The target is a DUF4279 domain-containing protein from Bacillaceae.

Target sequence: MIIFFMNQFKSILELNNIEERNMDHTSVMTYFEIKGDNFPIEYVTKLLEINPTNSYIKGEEIITTRKRKIIPIKRRYRTYTSWKLSTNYIETLDANKQAKEIIGSLLSKVNELIAIKRIYECEFVLMQVPIIENGCCSGIWYDQDVINFCSKIEASIEIDLFANPYESDWDLDD

Starting minibinder sequence: PPRVVRVPIRIYVDADGFLVVLVRGMGERWRVRPPRGEERRVTLRARDPAGQRLTIVLTFSPERLAIDVTVR

Computed backbone of the complex, before any changes:
Amino acid sequence: MIIFFMNQFKSILELNNIEERNMDHTSVMTYFEIKGDNFPIEYVTKLLEINPTNSYIKGEEIITTRKRKIIPIKRRYRTYTSWKLSTNYIETLDANKQAKEIIGSLLSKVNELIAIKRIYECEFVLMQVPIIENGCCSGIWYDQDVINFCSKIEASIEIDLFANPYESDWDLDD
Amino acid sequence: PPRVVRVPIRIYVDADGFLVVLVRGMGERWRVRPPRGEERRVTLRARDPAGQRLTIVLTFSPERLAIDVTVR
């Protein structure tokens, strides 16, 4: 069934000339996040044997450099501790491939992840952020490996889709 | 004129083994028992007061979850 279903999708995309829809401005960024109040970033990094792409600690001041000025009226602080393993934005429709690449280094670490969650009461998220210029997003799917892994560690899958961007200076991390 | 539309979707498996799908900001929630052999499709539709329409089609099969989003 999977092979038939995937082959049918691939044929439809090839018939519709994937390059016409696929190409120029759809991008996807994917990350796995551990979030909680007080887990030790360095211990998690050592236990997983993976350096995070980004991390921060609850209570750290948020310093924005977008305008070169620090927010002058009110200081802002991180409301949780975060450990992230992320891709860059990649011009592709293959969100499942990115998800499998992210979780691929984590597949052998299920017991460690469960222990981290139990000890520190962390939340796990597999996040995908598609940016779509035409208001139509197809080709997002998760295979059994991704779903089973996320279920085992009680991770949520989140999709934060941005459609029809029309200004080049939009901050998509908001 | 085109505008940026943000569609925050959350998917997880709850304690009873149901697949739960939430579309934040629209109050839509679906709780689906994973299929054992056949494909199941769920269509979510929402509209904001500006007339923008959101259609999310979830396709559940034993091998994967597919998600199609249309914003009009």
């Amino acid at each position: 069934m999977i092979i038939f279903f995937m082959n049918q999708f691939k044929s439809i995309l090839e018939l519709n000339n994937i390059e016409e829809r696929n190409m120029d401005h759809t991008s996807v960024m994917t990350y796995f996040e551990i979030k909680g109040d007080n887990f030790p970033i360095e211990y998690v990094t050592k236990l997983l044997e993976i350096n995070p792409t980004n991390s921060y600690i609850k209570g750290e001041e948020i310093i924005t450099t977008r305008k070169r000025k620090i927010i002058p009226i009110k200081r802002r602080y991180r409301t949780y501790t975060s450990w992230k393993l992320s891709t860059n934005y990649i011009e592709t429709l293959d969100a499942n491939k990115q998800a499998k690449e992210i979780i691929g280094s984590l597949l052998s670490k299920v017991n460690e992840l469960i222990a981290i969650k139990r000890i520190y009461e962390c939340e796990f998220v597999l996040m995908q952020v598609p940016i779509i210029e035409n208001g139509c997003c197809s080709g997002i799917w998760y295979d059994q490996d991704v779903i089973n892994f996320c279920s085992k560690i009680e991770a949520s899958i989140e999709i934060d889709l941005f459609a029809n961007p029309y200004e080049s200076d939009w901050d998509l991390d908001d | 004129p085109p505008r940026v539309v943000r569609v925050p979707i959350r998917i997880y498996v709850d304690a009873d083994g149901f697949l739960v799908v939430l579309v934040r900001g629209m109050g839509e929630r679906w709780r689906v028992r994973p299929p054992r052999g056949e494909e199941r499709r769920v269509t979510l539709r929402a509209r904001d007061p500006a007339g923008q329409r959101l259609t999310i089609v979830l396709t559940f099969s034993p091998e994967r979850l597919a998600i199609d989003v249309t914003v009009r």

All structures and binding outcomes described here are computed predictions, not laboratory measurements.

The first mutant combines R64V and T70H in the binder's sixth strand. Arg64 lies against target Phe5 and Trp141, while Thr70 grazes target Gly135 and Cys136. Upon these edits, the complex is predicted to form less readily. Val64 meets target Phe9 and Trp141, and His70 rests on Cys136. A short valine may cover the aromatic surface less well than arginine does. The starting design remains the parent.

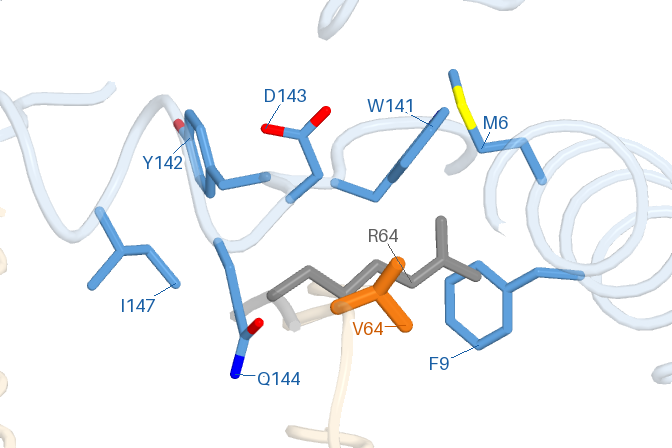
R64V beside target Phe9 and Trp141, with the old side chain gray, the new one orange and target residues blue. Dashes in these pictures mark polar contacts in a single prediction; the description keeps to bonds found in a majority of the models.

R6A and V71A shorten two side chains. Arg6, in the first strand, contacts target Phe162 and forms a salt bridge with Asp160; Val71, in the sixth, rests on target Ala163. With both alanines in place, the binder is predicted to underperform the parent. Those Asp160 and Ala163 contacts vanish. Ala6 takes over Val7's backbone hydrogen bond to target Leu161, and Val5 loses its own to Ala163, suggesting disturbed strand pairing.

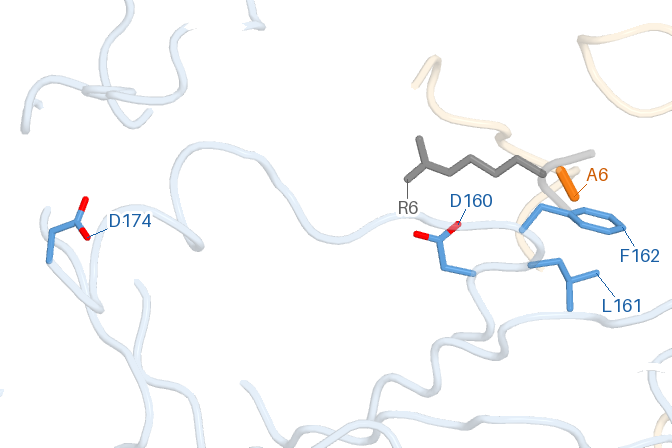
R6A near target Asp160, Leu161 and Phe162.

Next, I11K accompanies T70L. Ile11 pairs its backbone with target Ile157, and Thr70 is peripheral to the interface. This mutant is predicted to be strongly affinity-lowering. No reliable binding arrangement emerges, so new contacts cannot be read. One plausible cause is the cost of burying lysine's charge among nonpolar side chains.

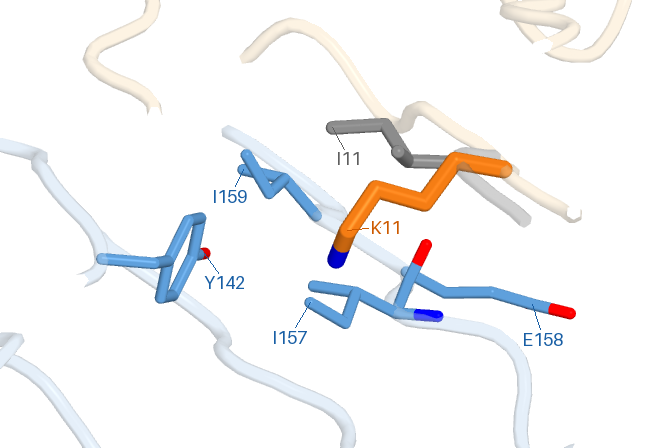
I11K laid onto the parent's pose, near target Tyr142, Ile157 and Ile159.

V7I and P8L alter the first strand, where Val7 meets target Leu161 through both backbone and side chain, and Pro8 only brushes target Ile159 and Asp160. The prediction makes this pair a winner for binding. Ile7 keeps the Leu161 contacts and Leu8 settles against Asp160. Binder Pro2 and Ile11 gain contact with target Pro165 and Tyr142, respectively, although Ile67 leaves target Ile159. Replacing proline, which lacks a backbone NH, probably makes the strand more regular. This mutant becomes the parent.

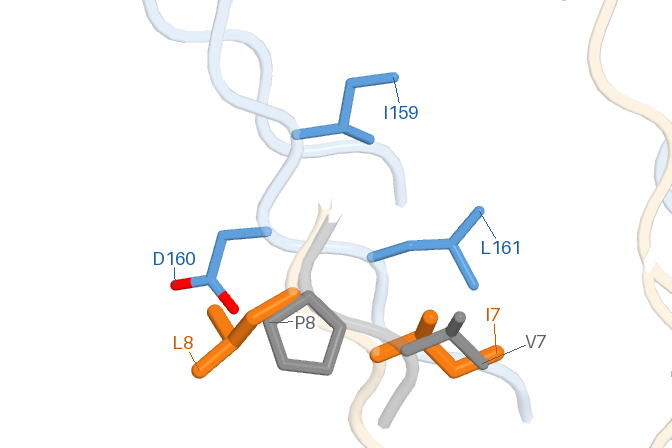
V7I and P8L beside target Ile159, Asp160 and Leu161.

R64D and L65A change the start of the sixth strand. Arg64 rests on target Trp141, and Leu65 hydrogen-bonds to target Tyr142 through the backbone. Compared with the parent, the mutant is predicted to have much lower affinity. The binder shifts, leaving Asp64 grazing Tyr142 and Ala65 against target Gln144, without the backbone bond. Losing both long side chains may unseat this end of the strand.

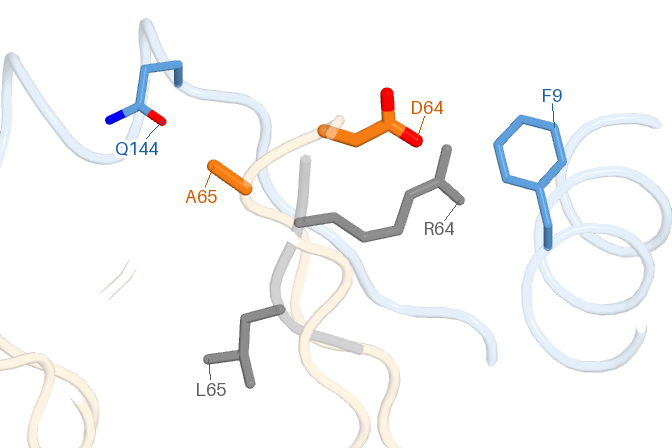
L65A and R64D near target Phe9 and Gln144, with the old binder laid onto the new pose.

Further along that strand come A66T and I67V. Ala66 skims target Ile140 and Trp141, while Ile67 both pairs with and leans on Ile140. Upon these edits, the modelled complex forms less readily. Thr66 reaches Trp141, and Val67 keeps the backbone bond but trades side-chain contact with Ile140 for target Ile159. Binder Ile11 also loses its packing against target Ile157, so the nonpolar interface may be less well filled.

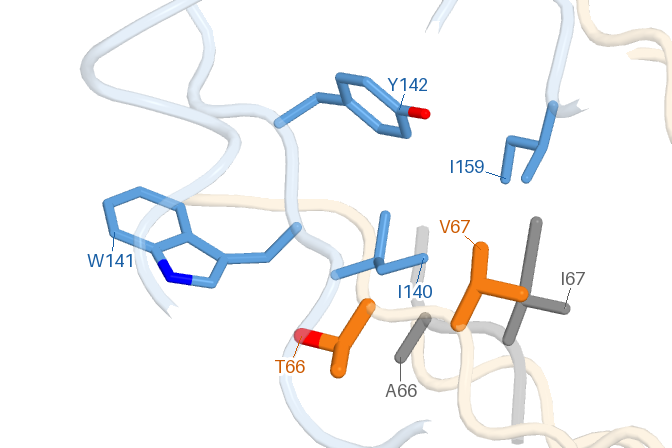
I67V and A66T among target Ile140, Trp141, Tyr142 and Ile159.

R64K and L65K revisit the residues that meet target Trp141 and Tyr142. With the lysines in place, the binder is expected to fall far short of the parent. It shifts again: Lys64 finds no lasting partner, and Lys65 loses the backbone bond, merely brushing target Tyr142 and Gln144. Positive charge at position 64 is apparently not enough, although the lysine replacing nonpolar Leu65 could be responsible.

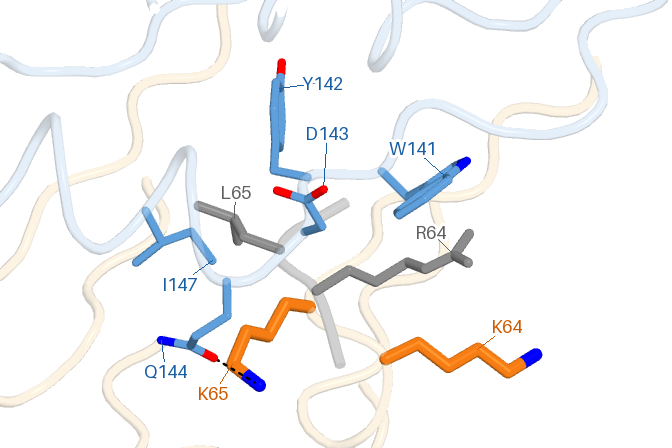
L65K and R64K near target Trp141, Tyr142 and Gln144.

D68Y and V69F add aromatic rings to the sixth strand. Asp68 lightly touches target Cys137, Ser138 and Gly139; Val69 pairs with Cys137 and contacts target Leu161. The mutant is predicted to be strongly affinity-lowering. Tyr68 lies on Ser138 and Gly139, and Phe69 reaches target Ile132, Ile140 and Leu161, but the binder moves and the Cys137 backbone bond disappears. The added bulk probably pries the strands apart.

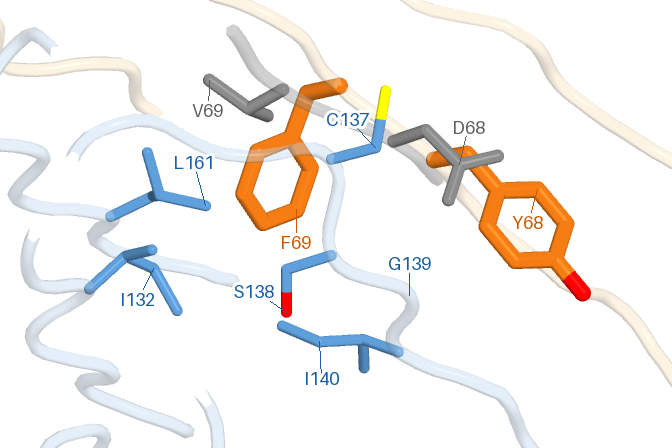
V69F and D68Y near target Ile132, Cys137, Ser138, Ile140 and Leu161.

I9F and Y12N return to the first strand, where Ile9 pairs with and rests on target Ile159, and Tyr12 touches target Ser156. The prediction is roughly neutral for binding. Phe9 keeps its Ile159 contacts and extends to target Leu161, while Asn12 still meets Ser156. Both positions seem tolerant, unless opposing effects cancel. The parent is retained.

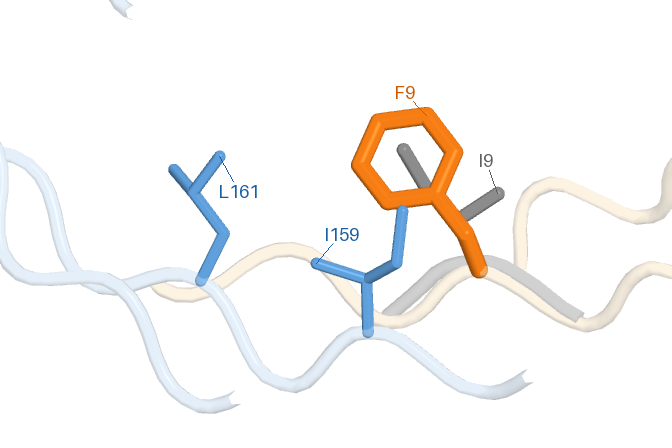
I9F beside target Ile159 and Leu161, with the old binder laid onto the new pose.

Another mutant carries I7W and R72K. Ile7 sits against target Leu161, and the terminal Arg72 forms a salt bridge with target Asp174. Relative to the parent, these edits are predicted to reduce affinity sharply. Trp7 keeps the Leu161 contacts and adds target Phe162, but Lys72 loses the salt bridge. Binder Pro2 leaves target Pro165, and Ile11 stops packing against target Tyr142 and Ile157, suggesting that the large ring may distort the fit.

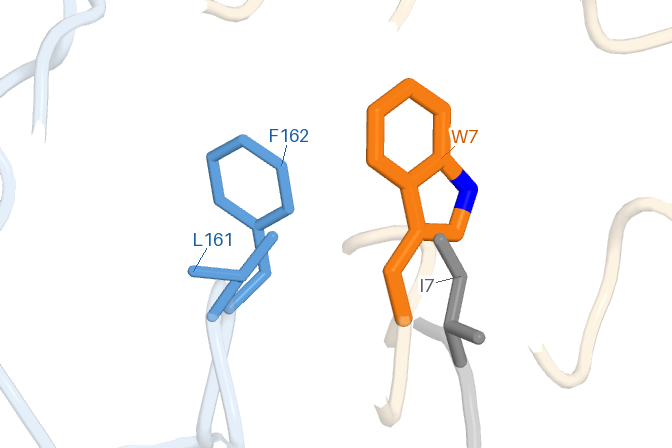
I7W beside target Leu161 and Phe162.

V4Q and R36I both fall in loops. Val4 rests on target Phe162, whereas Arg36 has no persistent target contact. Upon these edits, the complex is predicted to form more readily. Gln4 keeps the Phe162 contact and hydrogen-bonds to target Asn164, though binder Pro62 loses a backbone bond to target Gln144. Glutamine's polar tip is a plausible source of the gain, but Ile36, still off the interface, could act indirectly. This mutant becomes the parent.

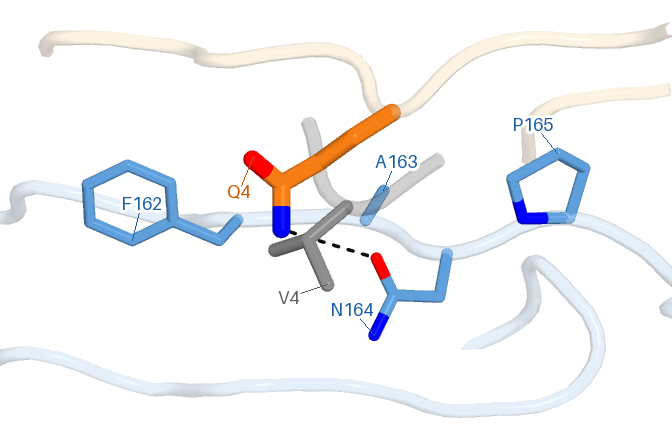
V4Q near target Phe162 and Asn164.

R6I and L65I affect both interface strands. Arg6 engages target Asp160 and Phe162, and Leu65 pairs with target Tyr142. With the isoleucines in place, the binder is predicted to underperform the parent by a wide margin. Ile65 keeps its backbone bond and touches target Ile147, but the binder shifts and Ile6 lies against target Trp170 instead. Binder Val5 loses its backbone bond to target Ala163, as it did with R6A, hinting that Arg6 helps align this end.

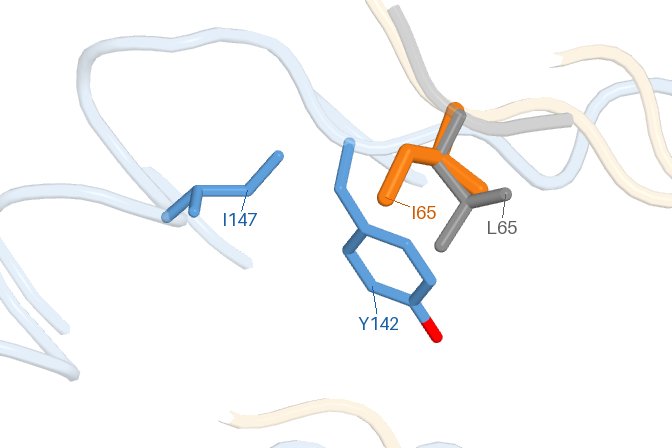
L65I beside target Tyr142 and Ile147.

L44P and R45V lie in the fourth strand, where neither original residue steadily touches the target. The mutant is predicted to be affinity-lowering. The new residues make no lasting contact either, so the interface offers no explanation. Proline may weaken the binder's own sheet.

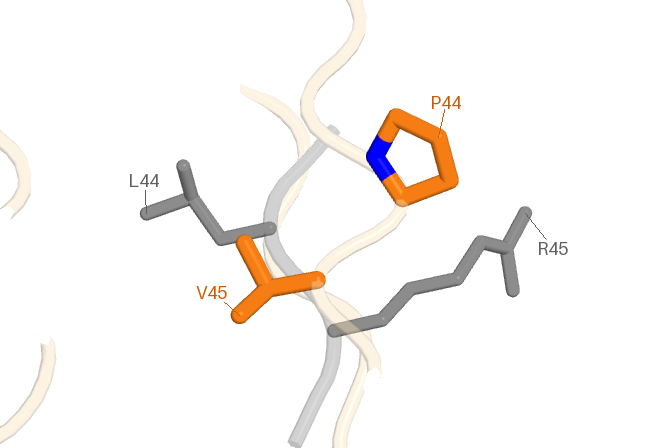
L44P and R45V, with no target residue close enough to be drawn.

G25A and P34V, in the second and third strands, also replace residues away from the target. The model makes this pair a winner for binding. Neither new side chain engages the target, but binder Leu19 now meets target Ile147. Glycine and proline are poor strand formers, so replacing them may steady the fold. This mutant becomes the parent.

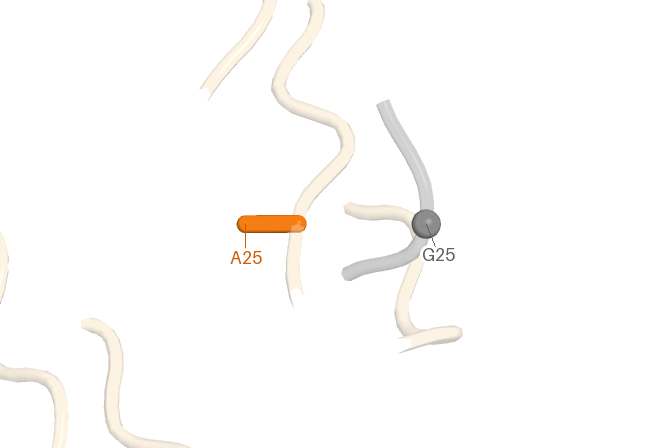
G25A, with the old binder laid onto the new pose and no target residue close enough to be drawn.

R6K and R10K replace first-strand arginines that form salt bridges with target Asp160 and Glu158, respectively. Compared with the parent, the mutant is predicted to roughly preserve affinity. Both salt bridges disappear, yet Lys6 still rests on target Phe162, and Lys10 on target Ser156 and Glu158. A long, positively charged side chain may be sufficient here. The parent stays.

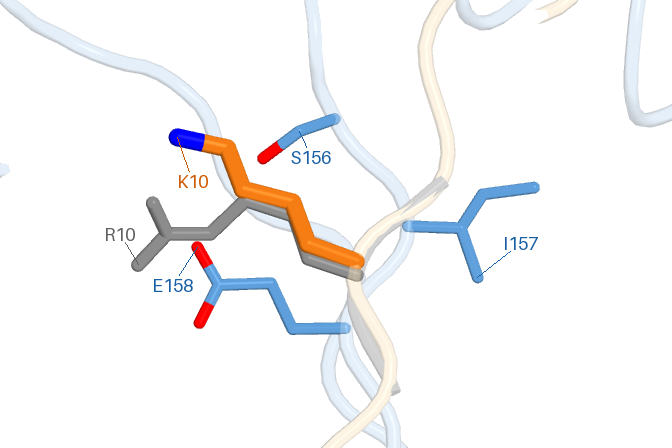
R10K near target Ser156 and Glu158.

I7V restores the original residue opposite target Leu161, while S61Q replaces a fifth-strand serine that grazes target Gln144. Upon these edits, the modelled complex forms about as readily. Val7 keeps the Leu161 contacts, and Gln61 has no steady partner. This hints that P8L mattered more than V7I in their shared gain, though neither was tried alone. The parent is again retained.

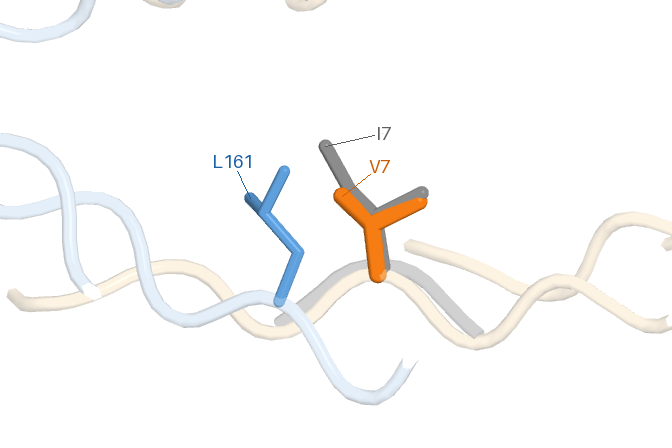
I7V beside target Leu161.

The best design carries V4Q, V7I, P8L, G25A, P34V and R36I. Its predicted binding is far better than the starting design's, and its interface is modelled with confidence.

Final sequence: PPRQVRILIRIYVDADGFLVVLVRAMGERWRVRVPIGEERRVTLRARDPAGQRLTIVLTFSPERLAIDVTVR

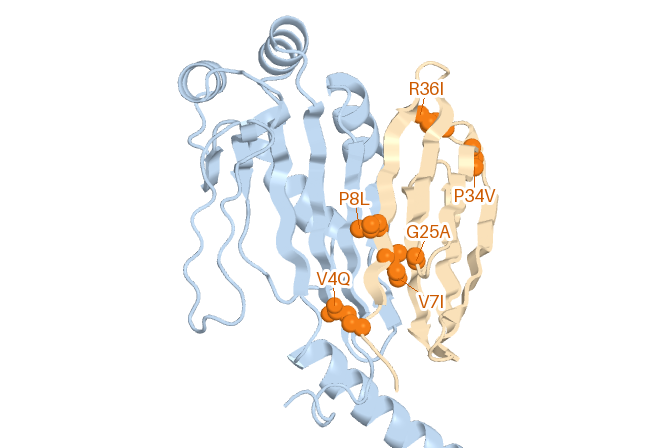
The final complex, with the target pale blue, the binder pale orange and side chains that differ from the start as orange spheres.

The predictions favor a binder that pairs with two target strands. Binder positions 5, 7, 9 and 11 make backbone hydrogen bonds with target Ala163, Leu161, Ile159 and Ile157, while positions 65, 67, 69 and 71 do so with Tyr142, Ile140, Cys137 and Gly135.

Because edits came in pairs, individual preferences are inferences. The favored side chains are nonpolar and moderate in size: valine or isoleucine at 7, isoleucine at 11 and 67, leucine at 65 and valine at 69, with room for phenylalanine at 9. Arginine or lysine suits positions 6 and 10, opposite target Asp160 and Glu158. Arginine is preferred at 64, against target Trp141, and glutamine at 4 can reach target Asn164.

The predictions disfavor lysine at 11 or 65, large rings at 7, 68 or 69, and short nonpolar side chains at 6. They also favor keeping proline out of the strands, even far from the target, since extra contacts seem to help little unless the strands stay aligned.